# Substitutions in a minibinder for a DUF5659 protein

The target is a DUF5659 domain-containing protein from Pseudomonadota.

Target sequence: MKQNICTSDIVLAATLKVQGFQLDRIEKQGNRGIFHFPDVPRSTIQDFDLGKCLVEPAEFNNAIKALTTATRRII

Starting binder: SEEERKINAKFLSRIFRRVTDFEYDDDVSEEDIEEIEKKLDEIVEELRKGGDVKKLRKLIQKLIDLIDEIEERAKKKKQ

Predicted starting complex, target first:
């Protein structure tokens, strides 16, 4: 079962990005980014919440930086 | 082998959420942010080297202590 994810949780967004899910777009609300990912399995979100997702640390750090930079560029 | 050094995202998420929450605060100086980023880079480097648990816990504690110190200074500015 897949769903479209709309989240302001940049940690979740970075995890999805590292796992190969496509970032569709970013909305800015104040200083916060709202990240949109289509077609994410529900099991992926549950795994994230339960701390079962594994990520390469440098890729994760780079994803965080990329998402914050992209959010700041939205005017 | 970067895939061989994957780690639990929940563990990373606790560190990054605290940093992310704090980086949006106008009371945190650019110098403080740079120190946090340096400590994060040290943690990432240790994880990429295979991650000695004792070294990693020490590095994480140093990051937490740094964030606590920065947060304490920010609270004093509001008084």
């Amino acid at each position: 079962m897949k769903q479209n994810i709309c989240t302001s949780d940049i940690v979740l967004a970075a995890t999805l990005k590292v796992q190969g899910f496509q970032l569709d777009r970013i909305e800015k609300q104040g200083n916060r980014g709202i990240f949109h990912f289509p077609d994410v399995p529900r099991s992926t979100i549950q795994d994230f919440d339960l701390g079962k997702c594994l990520v390469e640390p440098a890729e994760f750090n780079n994803a965080i930086k990329a998402l914050t930079t992209a959010t700041r560029r939205i005017i | 082998s970067e895939e061989e050094r994957k780690i639990n995202a929940k563990f990373l998420s606790r560190i990054f959420r605290r940093v992310t929450d704090f980086e949006y605060d106008d009371d945190v100086s650019e110098e403080d942010i740079e120190e946090i980023e340096k400590k994060l880079d040290e943690i990432v480097e240790e994880l990429r080297k295979g991650g000695d648990v004792k070294k990693l816990r020490k590095l994480i504690q140093k990051l937490i202590d740094l964030i606590d110190e920065i947060e304490e200074r920010a609270k004093k500015k509001k008084q």

Every structure and binding outcome here is computed rather than measured.

## 1. What does Lys6 to Leu do?

The binder's Lys6, in a loop, lies against target Leu54, Val55 and Glu56. The calculation has no real preference, so the starting binder remains the working design. Leucine touches only Leu54, suggesting that the other two contacts contribute little.

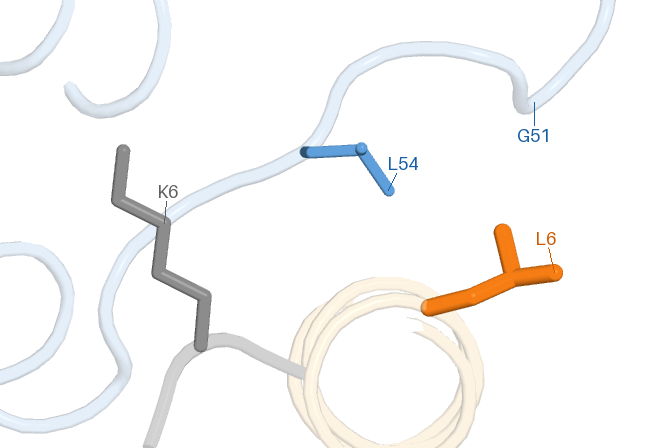
Lys6 to Leu near target Gly51 and Leu54, with the old side chain gray, the new one orange and target residues blue. The close-ups each come from a single predicted structure, whose polar contacts are dashed; the description keeps to bonds found in a majority of the models.

## 2. How do Asn8 to Glu and Ser13 to Lys fare together?

The binder's Asn8, in the same loop, hydrogen-bonds to the backbone of target Gly51, while Ser13, in the first helix, touches target Val11. This candidate is a poorer predicted binder and is set aside. It has no reliable pose, and either new charge could be responsible.

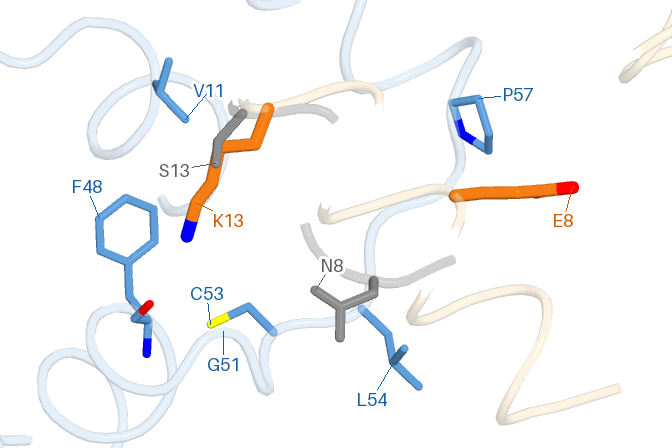
Asn8 to Glu and Ser13 to Lys, with target Val11, Gly51 and nearby residues.

## 3. What about Phe16 to Ile with Thr20 to Ser?

In the binder's first helix, Phe16 rests against target Phe60, Asn61 and Ile64, and Thr20 against target Ile10. The pair is computed to be unfavorable and is dropped. Its placement is uncertain, but both substitutions shrink side chains that cover nonpolar target surface, a plausible cost.

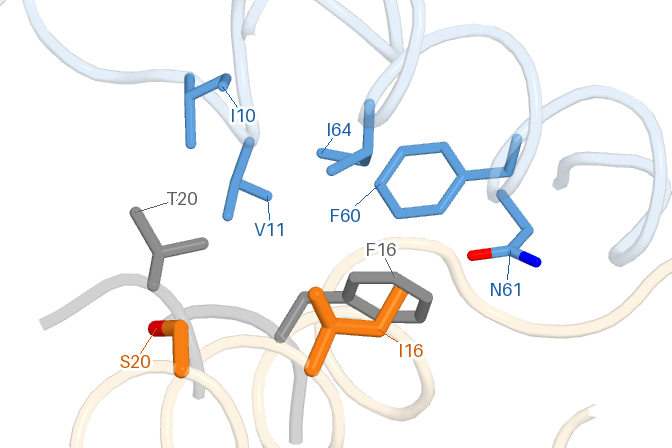
Phe16 to Ile and Thr20 to Ser, with target Ile10, Val11, Phe60, Asn61 and Ile64.

## 4. What does Ser13 to Lys do alone?

This candidate changes only the binder serine beside target Val11. The calculation disfavors it, and Ser13 stays. No dependable pose emerges, though a long, charged side chain may fit badly against that valine. Lysine alone could therefore account for the second candidate's result.

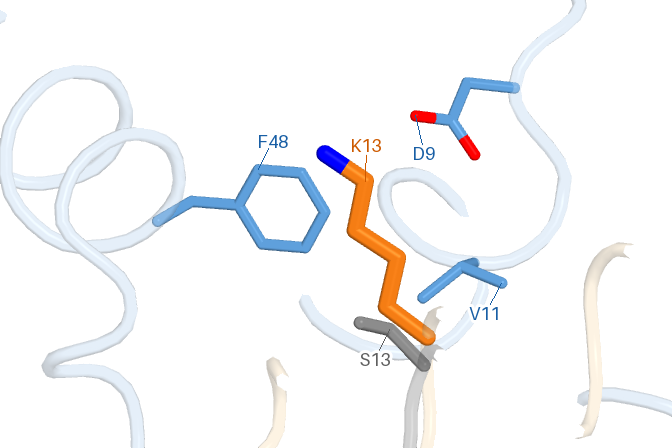
Ser13 to Lys near target Asp9, Val11 and Phe48.

## 5. How does Leu47 to Trp combine with Arg48 to Asn?

In the binder's second helix, Leu47 touches target Pro57 and Arg48 touches target Ala58. The combination is a poorer predicted binder and is not kept. With the pose unresolved, crowding by tryptophan and the loss of arginine's reach and charge are both possible causes.

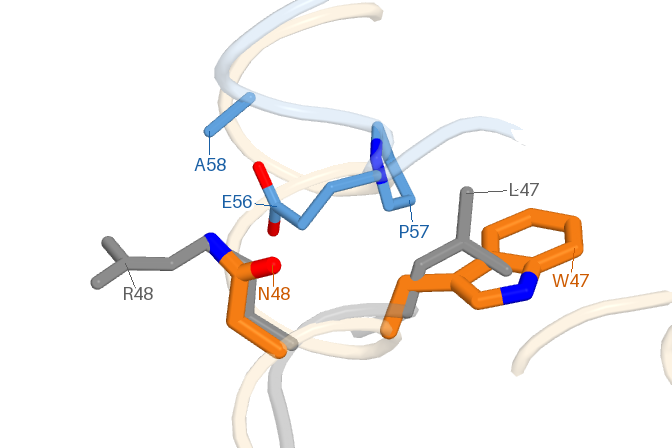
Leu47 to Trp and Arg48 to Asn, laid onto the earlier pose near target Glu56, Pro57 and Ala58.

## 6. What follows from Tyr24 to Leu?

Tyr24, in the binder's first helix, only grazes target Asn31 and Thr68. The substitution is favored by the calculation and enters the working design. Leucine settles against target Thr68 and Thr71, and binder Thr20 gains contact with target Ile64 and Thr68. A compact aliphatic side chain probably lets the helix sit closer.

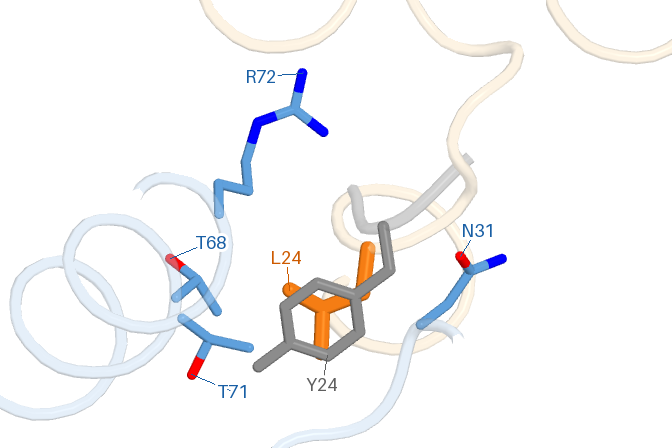
Tyr24 to Leu among target Asn31, Thr68, Thr71 and Arg72.

## 7. What happens with Lys10 to Tyr and Arg48 to Asp?

The binder's Lys10 touches target Gly51, and in the working design Arg48 forms a salt bridge with target Glu56. This candidate is a much poorer predicted binder, so both residues stay. No trustworthy pose results. Aspartate could repel Glu56, but the tyrosine may share the blame.

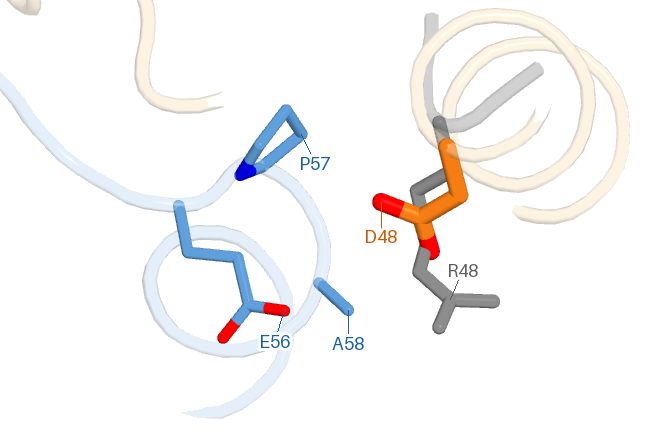
Arg48 to Asp near target Glu56, Pro57 and Ala58.

## 8. How does Ile7 to Val compare?

The binder's Ile7 makes a backbone-to-backbone hydrogen bond with target Val55 and leans on Pro57. Predicted binding is about the same, and Ile7 stays. Valine preserves both interactions, so isoleucine's extra carbon seems dispensable.

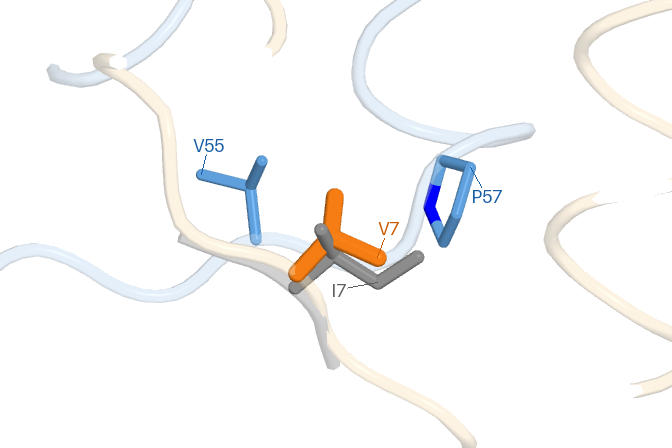
Ile7 to Val beside target Val55 and Pro57.

## 9. What comes of Asn8 to Ile?

Here only the binder asparagine that bonds to target Gly51's backbone changes. The calculation strongly disfavors the substitution, which is discarded. The pose is uncertain, but isoleucine's side chain cannot hydrogen-bond, and its branched shape may suit this loop poorly.

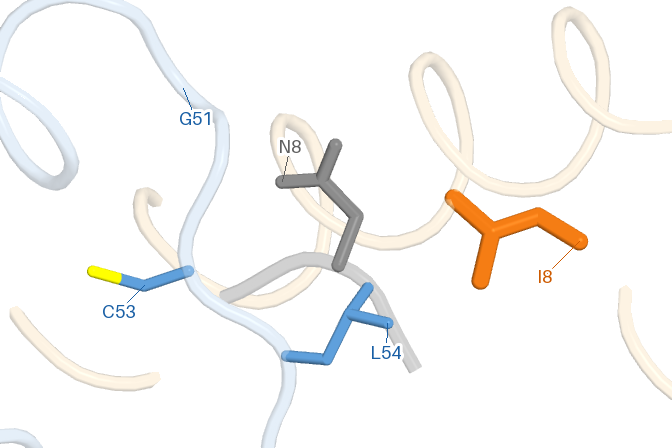
Asn8 to Ile, laid onto the earlier pose near target Gly51, Cys53 and Leu54.

## 10. What about Glu4 to Asn with Leu12 to Met?

The binder's Glu4 touches target Glu56 and lies near the like charge of Glu59, while binder Leu12 meets target Phe60. The pair is computed to be roughly neutral and is not adopted. Asn4 makes no lasting target contact, Met12 reaches Pro57 as well as Phe60, and binder Glu30 pairs with target Arg72. These shifts may be minor or may cancel.

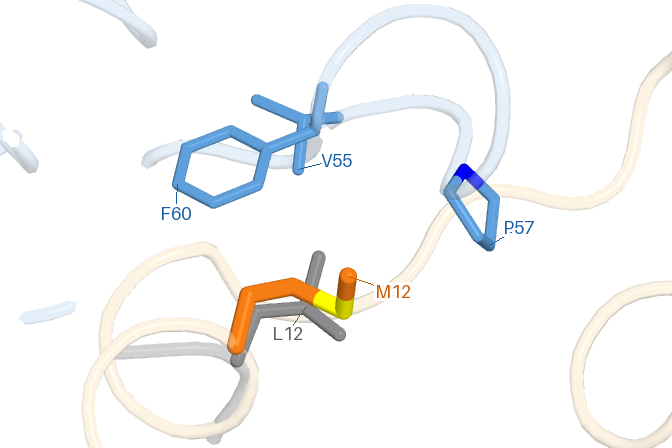
Leu12 to Met near target Val55, Pro57 and Phe60.

## 11. What is the effect of Ala9 to Pro?

Ala9, at the start of the binder's first helix, touches target Cys53 and Val55 and shares a backbone hydrogen bond with Cys53. The candidate is a better predicted binder and becomes the working design.

Proline, which has no backbone NH, gives up that bond and nestles against Val55 and Phe60. Binder Asn8 still touches Gly51 but loses its hydrogen bond, so that bond is apparently not essential. Binder Lys10 and Leu12 lose contacts too. Proline's nonpolar ring and its suitability for a helix's first turn may outweigh these losses.

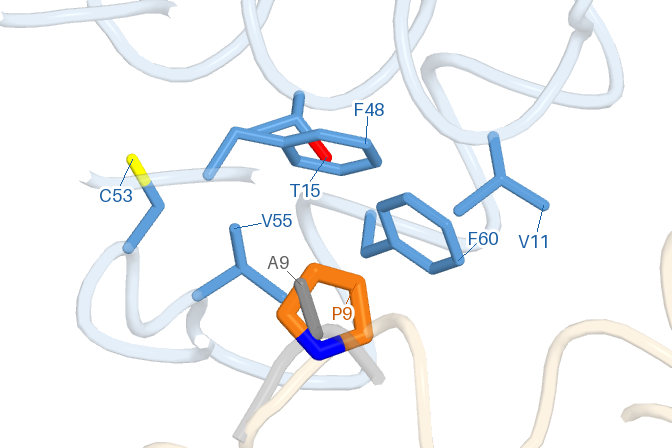
Ala9 to Pro among target Cys53, Val55, Phe60 and their neighbors.

## 12. How do Pro9 to Phe and Thr20 to Glu fare?

The binder's Pro9 contacts target Val55 and Phe60, and Thr20 contacts target Ile10. Together the substitutions are computed to be highly unfavorable, and neither is kept. Phe9 adds contact with Pro57 and Glu20 still meets Ile10, while binder Lys10 loses a hydrogen bond to target Asp49's backbone. The bulky ring may shift the helix, or the charge may suit Ile10 poorly.

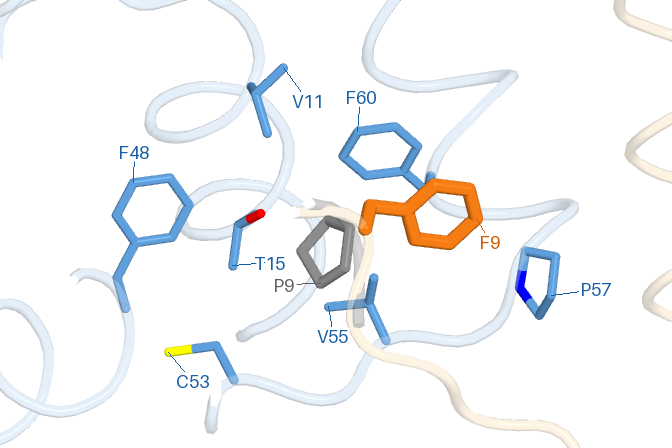
Pro9 to Phe among target Val55, Pro57, Phe60 and their neighbors.

## 13. What does Leu24 to His do?

The binder's Leu24 now touches target Asn31, Thr68, Thr71 and Arg72. Histidine is strongly disfavored by the calculation, so leucine stays. The pose cannot be trusted, but histidine and tyrosine both trail leucine, suggesting that this patch prefers aliphatic packing to a ring bearing polar groups.

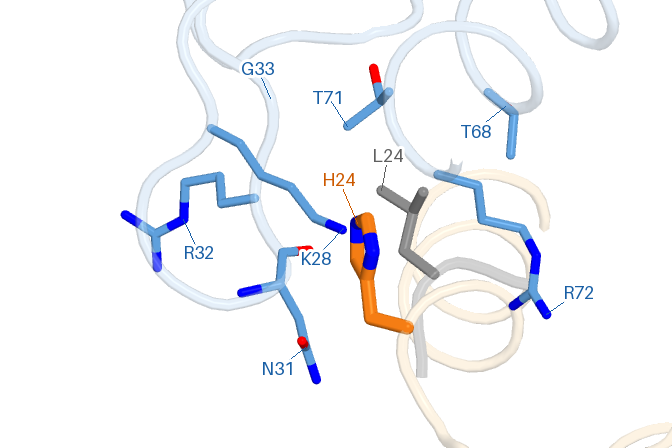
Leu24 to His, laid onto the earlier pose near target Asn31, Thr68, Thr71 and Arg72.

## 14. How does Lys6 to Trp compare?

In the working design, Lys6 touches target Leu54 and Val55. The candidate is an essentially equal predicted binder, and lysine remains. Tryptophan also reaches Glu56, and binder Asn8 and Lys10 gain hydrogen bonds to the target backbone, with no evident benefit. Since leucine also made little difference, this position looks permissive.

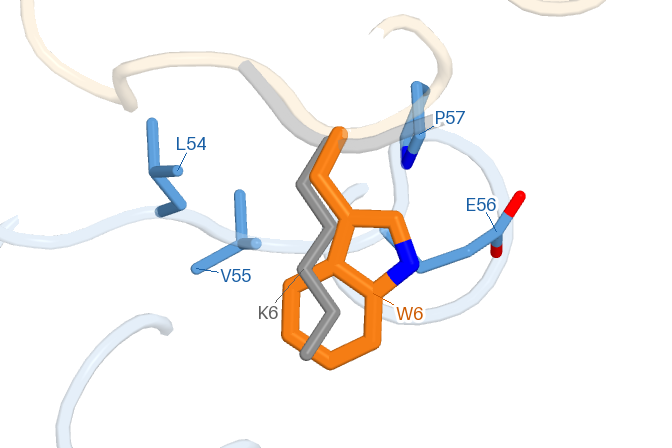
Lys6 to Trp beside target Leu54, Val55, Glu56 and Pro57.

## 15. What happens with Ile33 to Asp?

Ile33, in the binder's second helix, lies against target Arg72. The substitution is computed to be very unfavorable and is dropped. Despite its opposite charge, aspartate hardly reaches Arg72. Binder Glu37 gains a salt bridge with target Lys65, but binder Phe16 and Leu24 lose contact with target Asn61 and Asn31, respectively. Isoleucine may support both the interface and the binder's own helix packing.

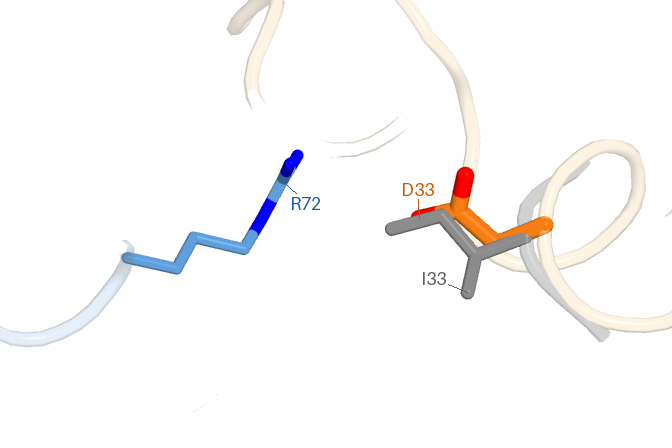
Ile33 to Asp near target Arg72.

## 16. What comes of Arg17 to Asn with Leu40 to Lys?

In the binder's first helix, Arg17 forms a salt bridge with target Asp9 and touches Val11. In the second, Leu40 touches target Asn61. The calculation strongly favors this pair, and both substitutions are carried forward.

Asn17 hydrogen-bonds to Asp9 and to the backbone of target Ile10, while Lys40 hydrogen-bonds to Asn61. Binder Asp21 gains a salt bridge with target Arg32, although binder Lys10, Ser13 and Phe16 each lose an interaction. Better-matched polar partners may explain the gain, but neither substitution is tested alone.

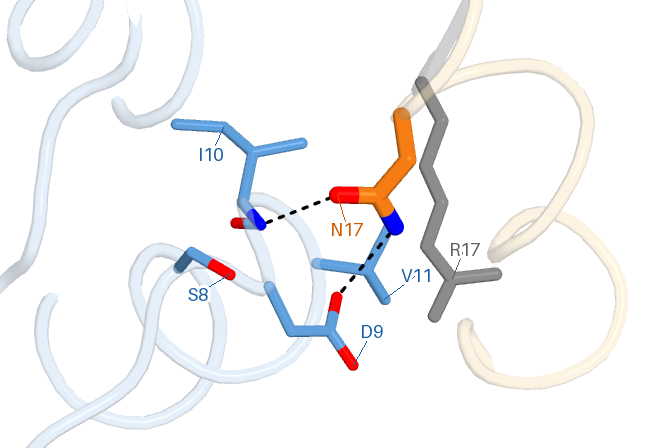
Arg17 to Asn near target Ser8, Asp9, Ile10 and Val11.

## What does this target want from a binder?

The best design combines Ala9 to Pro, Arg17 to Asn, Tyr24 to Leu and Leu40 to Lys. It is a far better predicted binder than the start, with a confidently modelled interface.

Final binder: SEEERKINPKFLSRIFNRVTDFELDDDVSEEDIEEIEKKKDEIVEELRKGGDVKKLRKLIQKLIDLIDEIEERAKKKKQ

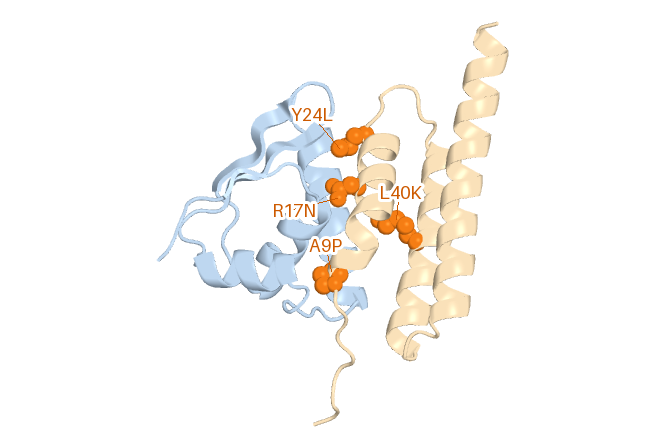
The final complex, with the target pale blue, the binder pale orange and side chains that differ from the start as orange spheres.

The predictions favor well-fitted nonpolar contacts: binder Pro9 against target Val55 and Phe60, and binder Leu24 against target Thr68 and Thr71. The binder's Phe16 covers target Phe60 and Ile64, its Thr20 meets Ile10, and its Val44 and Leu47 meet Pro57, though none of these is tested singly. Isoleucine or valine at binder position 7 keeps the backbone pairing with target Val55.

Among polar contacts, the calculation favors binder Asn17 and Lys40 together, bonding to target Asp9, Ile10 and Asn61. The final model also pairs binder Asp21 with target Arg32, binder Glu37 and Asp41 with target Lys65, and binder Arg48 with target Glu56.

Binder position 6 tolerates varied side chains, but the predictions argue against isoleucine at 8, lysine at 13, tyrosine or histidine at 24, and aspartate at 33. They also disfavor the pairs that shrink positions 16 and 20, replace Arg48, or put phenylalanine at 9 with glutamate at 20.